Engineer: The target is 1,4-dihydroxy-2-naphthoyl-CoA hydrolase from Gammaproteobacteria: MTERTLNAEVVIMTSFQDADPMGVIYHGNYFRYFEEARRVMMEKIDYGYLAMSASGYMWPIIDTAVRYVKPIQFNQEIRVTATLTEYENRLRTDYVIYDAESGKRLTKGHTTQVAVSIDEQEMCFVSPKALTDRLEAYFNAA

The starting nanobody, numbered sequentially along its chain, is: QVQLVESGGGLVQVGGSLRLSCVVSGSSLGISSVGWYRQAPGKRREMVADILIDGDTNYAGSVKGRFTISRDNAKKTSYLQMNNVKPEDTGVYYCRLDYLSSYWGQGTQVTVSS

Predicted complex (target, then binder):
Amino acid sequence: MTERTLNAEVVIMTSFQDADPMGVIYHGNYFRYFEEARRVMMEKIDYGYLAMSASGYMWPIIDTAVRYVKPIQFNQEIRVTATLTEYENRLRTDYVIYDAESGKRLTKGHTTQVAVSIDEQEMCFVSPKALTDRLEAYFNAA
Amino acid sequence: QVQLVESGGGLVQVGGSLRLSCVVSGSSLGISSVGWYRQAPGKRREMVADILIDGDTNYAGSVKGRFTISRDNAKKTSYLQMNNVKPEDTGVYYCRLDYLSSYWGQGTQVTVSS
Repeated sequence: MTERTLNAEVVIMTSFQDADPMGVIYHGNYFRYFEEARRVMMEKIDYGYLAMSASGYMWPIIDTAVRYVKPIQFNQEIRVTATLTEYENRLRTDYVIYDAESGKRLTKGHTTQVAVSIDEQEMCFVSPKALTDRLEAYFNAA
Repeated sequence: QVQLVESGGGLVQVGGSLRLSCVVSGSSLGISSVGWYRQAPGKRREMVADILIDGDTNYAGSVKGRFTISRDNAKKTSYLQMNNVKPEDTGVYYCRLDYLSSYWGQGTQVTVSS
């Protein structure tokens, strides 16, 4: 793995509220689990939701995909990983969900986000310095 | 319930070494990653190092080559070995665990004197 890797992982207990009547996690709730791992990942570079807003940008998701390999039940401990795979023009984050006890892979997915200037309400073609400066500070010596 | 307690902070001379410890109680340390962050006066909290559940490590560029993170799962303890410390390493050091929720310790002060 290269020196320029930003990743994170979290352990989550799935909730009964997330499940369908059969006790299987509703497929739409997987994005909340991805978001928790992404939140921790972005906090490593001090670019969580508050910092994003303070920098003058929103980061809406413009694309996402999920591959459901095995179902997830409620009351299951899962380990969710997030890895930043692209940041120069878009933020692409890849996710994997594992059963925390067995280590078996349950889900793969990704999200792609774009910076949108709050003041100008325009999509940015290139990721703003608010993001890239934080990434460079994290990757490089001060 | 999960609790994190840092220790090992104190005064250290420029170029010296110090080892910080973070003891985790209440839940299994071996299920999730452990991270170390620091905050100097007037600055935002910044990530220093983490160790993932599989043992892979990540370091902020400012400490790479000088700091080493490790973990002893039997003792439910993470260590941050700080070598060749610099004045900019001064701050309060916190450990963090993302297991069922995000938990922080109370912090331990490290002061690097010239």

Analyst: All structures and binding effects here are model predictions, so experiments might show something different.

Engineer: Does L52F in the binder's CDR2 help or hurt binding?

Analyst: It is predicted to help. Leu52 touches only target Glu9, whereas phenylalanine lies along Asn7, Ala8 and Glu9, so the broad ring probably covers this strand better. This becomes the working design.

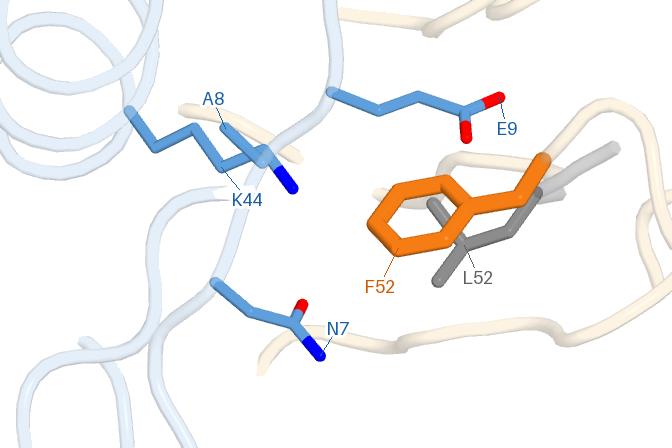
L52F beside target Asn7, Ala8 and Glu9, with the old side chain gray, the new one orange and target residues blue. Here and below, any dashes link polar atoms that lie close in one sampled model; the text goes by what most predictions agree on, which may be fewer bonds.

Engineer: Is L29I/N58Q/Y99H tighter or looser than the working design?

Analyst: Far looser, by prediction. Beforehand, Leu29 in CDR1 rests on target Val11, Asn58 in CDR2 hydrogen-bonds to target Asn7, and Tyr99 in CDR3 contacts target Val11 and Glu77. The variant has no reliable pose, and no single mutation can be blamed. All are dropped.

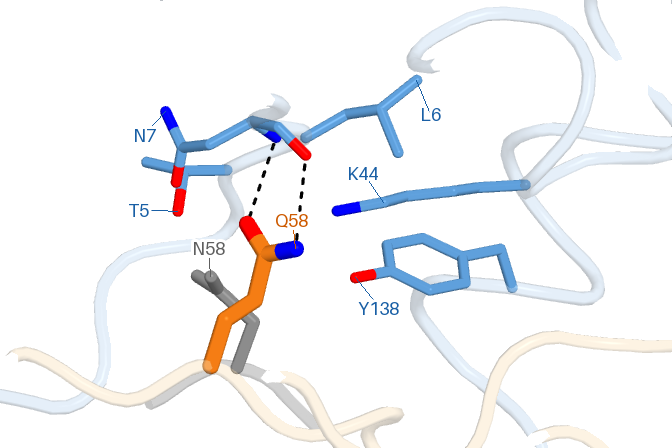
N58Q near target Asn7, Lys44 and Tyr138.

Engineer: Is the binder improved by Y99R alone?

Analyst: It appears not; predicted binding worsens sharply. Tyr99 lies against target Val11 and Glu77 and hydrogen-bonds to the latter. Arginine could in principle pair with that glutamate, yet no convincing pose emerges, suggesting the ring matters more than opposite charge. Tyrosine stays.

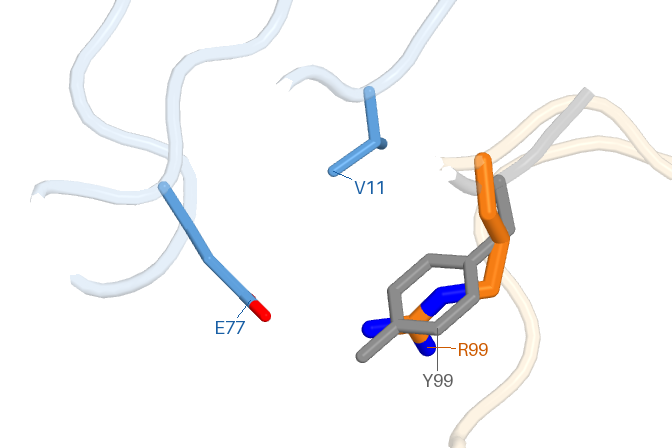
Y99R overlaid on the earlier pose, with target Val11 and Glu77.

Engineer: How does predicted affinity change with L29F/D56E/N58D?

Analyst: It falls steeply, with no dependable pose, so the working design stands. Asp56 in CDR2 has no steady contact to lose, but Leu29 and Asn58 engage target Val11 and Asn7. Added bulk or charge could disturb those contacts.

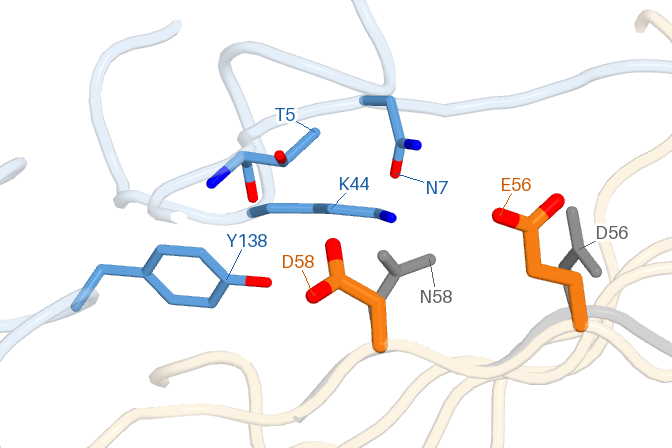
N58D and D56E overlaid on the earlier pose, near target Asn7 and Lys44.

Engineer: Does Y59K hurt or help?

Analyst: Neither, in the predictions. This CDR2 position only grazes target Tyr138 as either tyrosine or lysine, which may explain why it tolerates such different chemistry. The binder keeps Tyr59.

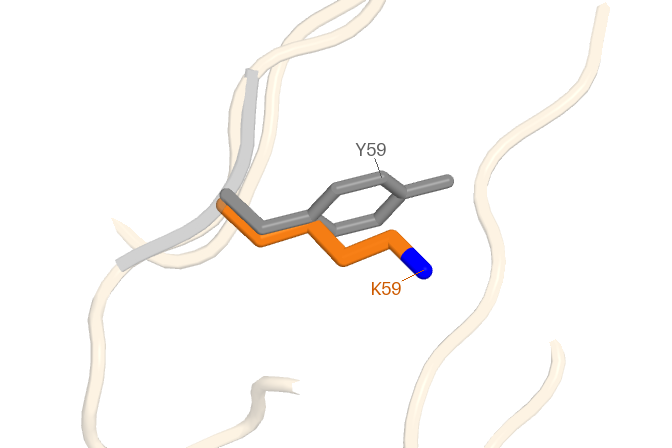
Y59K, with no target residue near enough to draw.

Engineer: Does R96Y/Y99K/L100F make a tighter or looser binder?

Analyst: A much looser one is expected. These CDR3 mutations remove Arg96's salt bridge to target Glu43, take away Tyr99's ring, and enlarge Leu100 where it meets target Ile12 and Met13. The variant cannot be placed reliably, and any of them could contribute. None is kept.

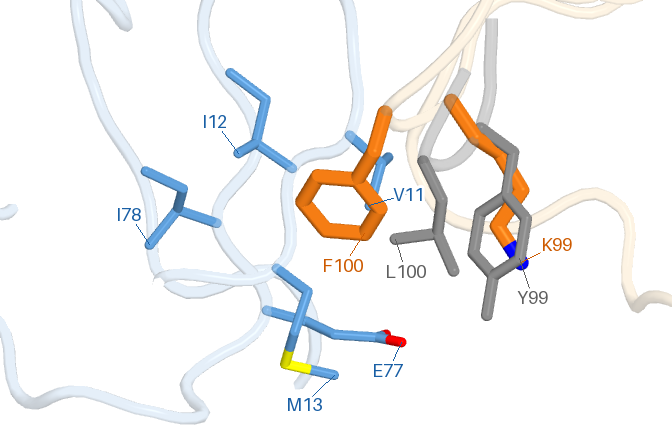
L100F and Y99K on the earlier pose, with target Val11, Ile12, Met13 and Glu77.

Engineer: Is I53L/S102A an improvement?

Analyst: Apparently not; modelled binding is far worse. In CDR2, Leu53 keeps the backbone hydrogen bond to target Glu9 and the contact with Arg79, but loses isoleucine's packing against Glu9. In CDR3, Ala102 loses serine's hydrogen bond to target Arg39. Either loss may matter, and both mutations are discarded.

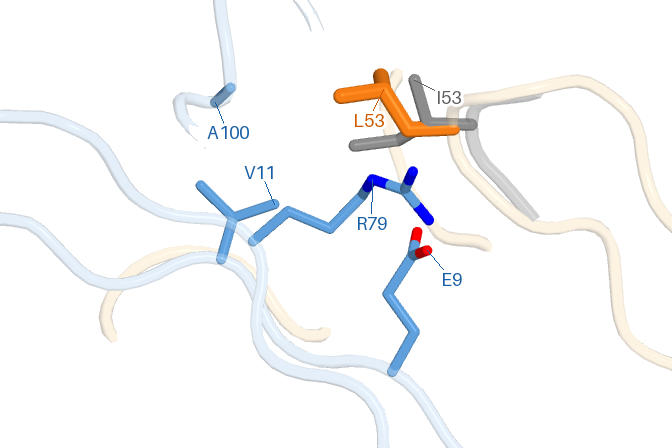
I53L beside target Glu9, Val11 and Arg79.

Engineer: What happens to predicted affinity with L29N/F52V/N58L?

Analyst: It drops greatly, leaving no trustworthy pose. The binder's hydrophobic contact with target Val11 turns polar, its ring along the strand is lost, and leucine's side chain cannot hydrogen-bond to target Asn7. Each is a plausible cost. The working design is unchanged.

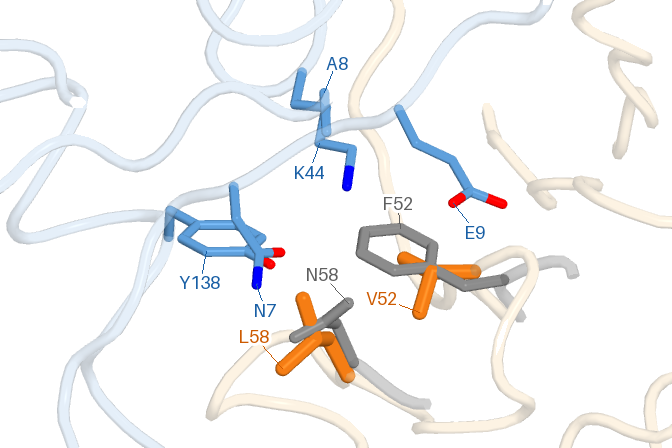
F52V and N58L on the earlier pose, with target Asn7, Ala8 and Glu9.

Engineer: Does F52N/R96Y help or hurt?

Analyst: It hurts predicted binding badly and is set aside. No clear pose emerges, but asparagine probably cannot cover target Asn7 through Glu9 as Phe52 does, and tyrosine lacks the charge that pairs Arg96 with target Glu43.

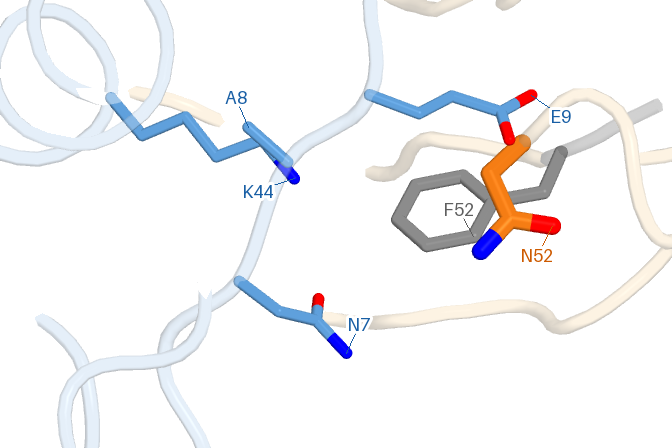
F52N on the earlier pose, beside target Asn7, Ala8 and Glu9.

Engineer: Is D98Y tighter or looser than the working design?

Analyst: Much looser, as computed. Asp98 in CDR3 sits against target Val10 and Val40 while its backbone hydrogen-bonds to that of target Val11. Tyrosine yields no reliable pose, perhaps because its ring is too bulky to let the backbones meet. Aspartate stays.

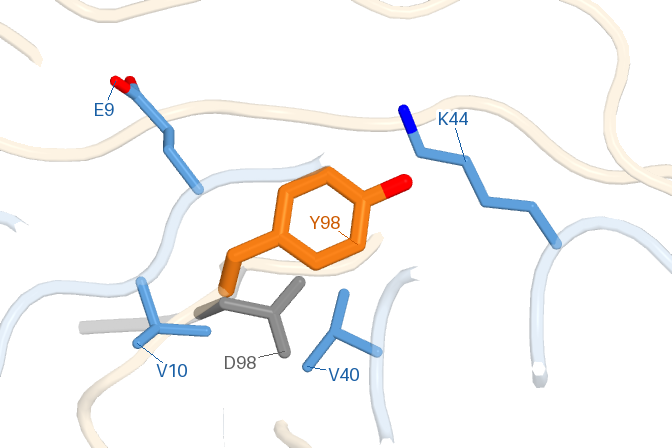
D98Y on the earlier pose, among target Val10, Val40 and Lys44.

Engineer: Does S33K/F52N improve the binder?

Analyst: It seems not; predicted binding deteriorates severely, and the pose is uncertain. Ser33 in CDR1 nestles against target Glu9 and hydrogen-bonds to its backbone. Lysine may be too long there, but Phe52's ring disappears too, so the cause is unresolved. Neither is retained.

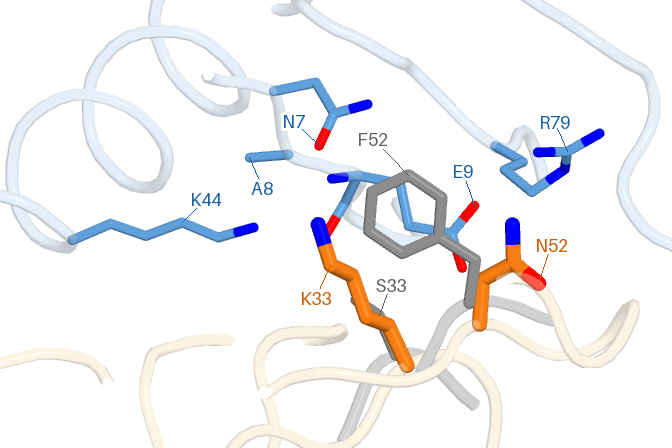
F52N and S33K on the earlier pose, near target Asn7, Glu9 and Arg79.

Engineer: How does predicted affinity respond to S33G/F52I?

Analyst: It falls sharply, without a dependable pose. Glycine removes the hydroxyl that reaches target Glu9, and branched isoleucine may fit the strand less well than a flat ring. The working design stands.

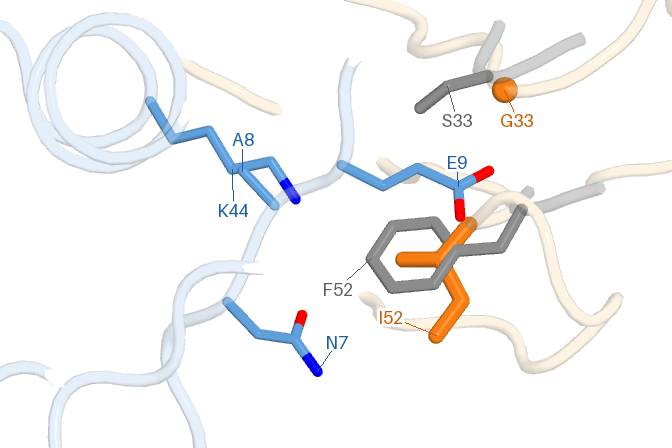
F52I and S33G on the earlier pose, with target Asn7, Ala8 and Glu9.

Engineer: Does I53T/S102T hurt or help?

Analyst: It helps, according to the predictions. Thr53 keeps its backbone bond and packing with target Glu9 and adds another hydrogen bond to it, while losing contact with target Arg79. Thr102 only brushes target Arg39, where serine makes a hydrogen bond, and binder Leu100 gains packing against target Val11. The extra bond to Glu9 may contribute, though neither mutation is tested alone. Both enter the working design.

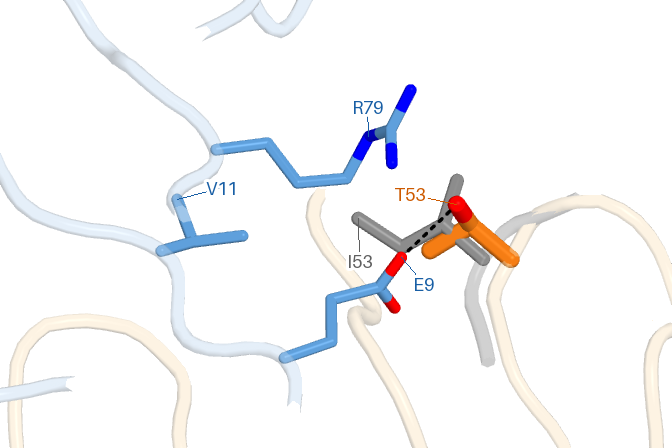
I53T beside target Glu9, Val11 and Arg79.

Engineer: On this new background, is Y99R tighter or looser?

Analyst: Far looser again in the model, with no settled pose. Tyr99 still contacts target Val11 and Glu77 in the working design, and the threonines apparently cannot compensate for its loss. It stays.

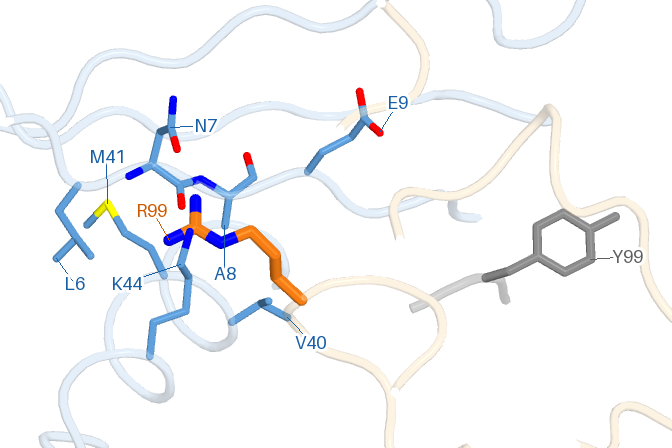
Y99R on the earlier pose, with target Asn7, Glu9, Val40 and Lys44.

Engineer: Is the binder improved by N58S?

Analyst: It appears not; computed binding worsens greatly. Asn58 hydrogen-bonds to target Asn7, while the shorter serine bonds to target Tyr138 instead. This suggests that the partner matters, and a bond to the helix cannot replace one to the strand. Asparagine is kept.

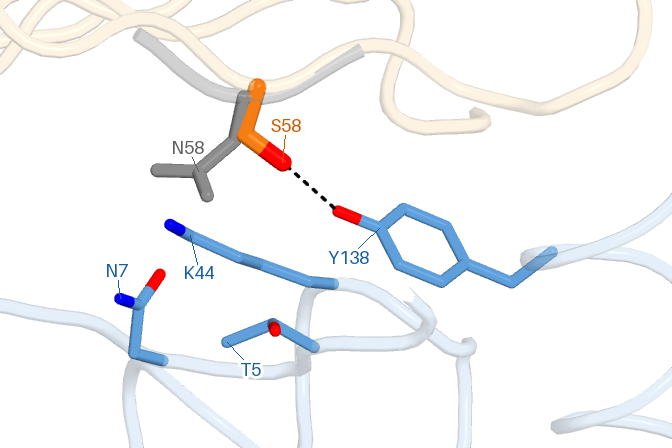
N58S with target Asn7, Lys44 and Tyr138.

Engineer: What does G30S/Y99R do to predicted affinity?

Analyst: It falls a long way, and the binder cannot be placed with confidence. Gly30 in CDR1 has no steady target contact, and losing Tyr99 is probably explanation enough, given Y99R alone. Both are dropped.

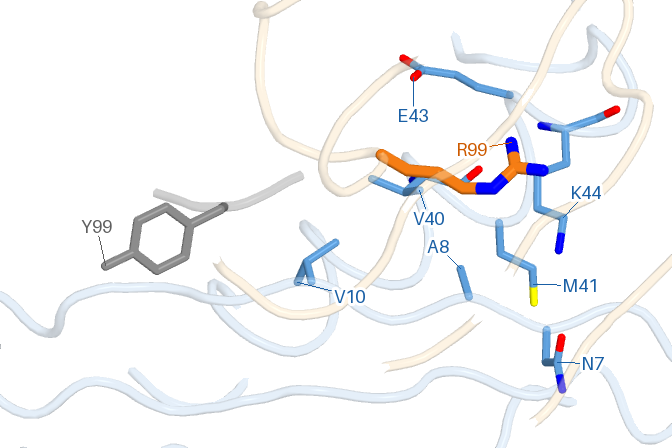
Y99R on the earlier pose, with target Val10, Val40, Glu43 and Lys44.

Engineer: Does S33A/V34I/D56E help or hurt?

Analyst: It is predicted to help. Glu56 gains a hydrogen bond to target Asn7, plausibly because it reaches farther than aspartate. Ala33 gives up serine's side-chain bond to target Glu9 but retains its backbone bond and packing there. Position 34 in CDR1 has no steady contact before or after, so contacts cannot explain any part it plays. The credit cannot be divided, and all three join the working design.

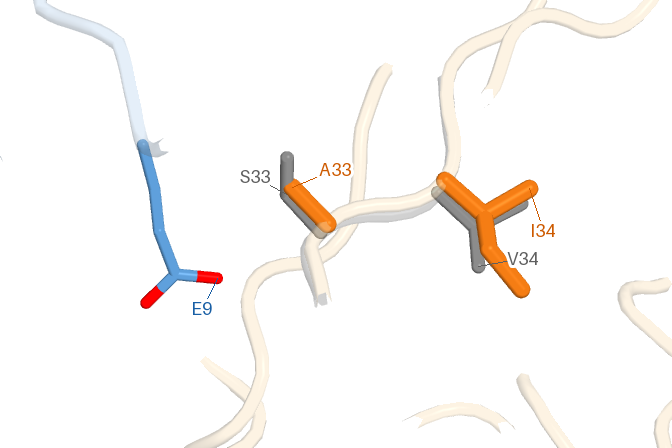
S33A and V34I with target Glu9.

Engineer: Is D50W/F52L/D98L tighter or looser than that?

Analyst: Much looser, by prediction, with no reliable pose. It removes the salt bridge from Asp50 in CDR2 to target Lys44, reverses the favorable L52F, and changes the side chain against target Val10 and Val40. All may contribute, and none is kept.

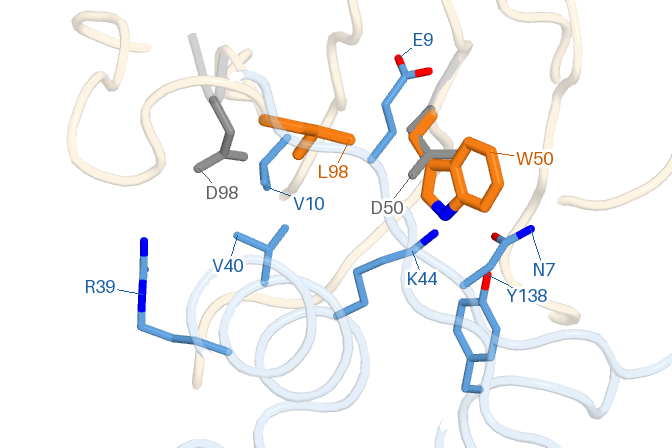
D98L and D50W on the earlier pose, near target Val10, Val40 and Lys44.

Engineer: Which design is best overall?

Analyst: The one carrying S33A/V34I/F52 in place of the starting Ser33, Val34 and Leu52, together with I53T/D56E/S102T. It is predicted to bind far better than the start, with a confident interface in which Thr53 also touches target Arg79 and Thr102 hydrogen-bonds to target Arg39. Its sequence is: QVQLVESGGGLVQVGGSLRLSCVVSGSSLGISAIGWYRQAPGKRREMVADIFTDGETNYAGSVKGRFTISRDNAKKTSYLQMNNVKPEDTGVYYCRLDYLSTYWGQGTQVTVSS

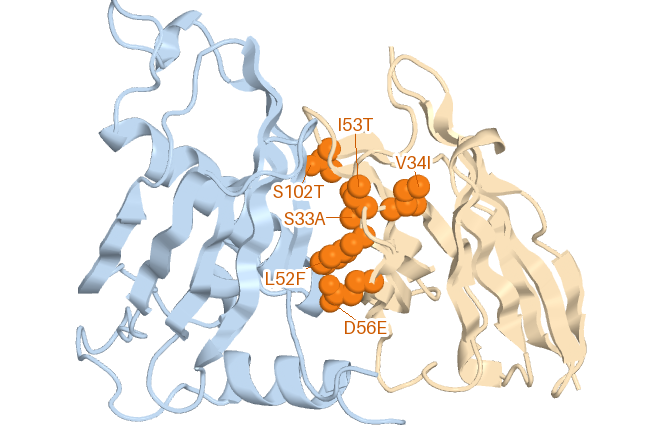
The whole final complex, with the target pale blue, the binder pale orange and side chains that differ from the start as orange spheres.

Engineer: What does this target want from a binder?

Analyst: The predictions favor close coverage of the target strand from Asn7 to Met13, with backbone hydrogen bonds from binder positions 33, 53, 98 and 100. Single mutations give the firmest preferences: an aromatic ring at 52, asparagine at 58 for target Asn7, compact aspartate over tyrosine at 98, and tyrosine at 99 against target Val11 and Glu77. Combined mutations more tentatively support a small residue at 33, threonine at 53, glutamate at 56, leucine at 100 and a hydroxyl at 102.

Around that strand, binder Arg44, Asp50 and Arg96 form modelled salt bridges with target Asp46, Lys44 and Glu43, respectively, while framework Met47, Ala60 and Gly61 meet target Tyr138. The predictions argue against arginine at 99, a bulky ring at 98, serine at 58, and combinations that sacrifice Phe52 or the salt bridges from 50 and 96.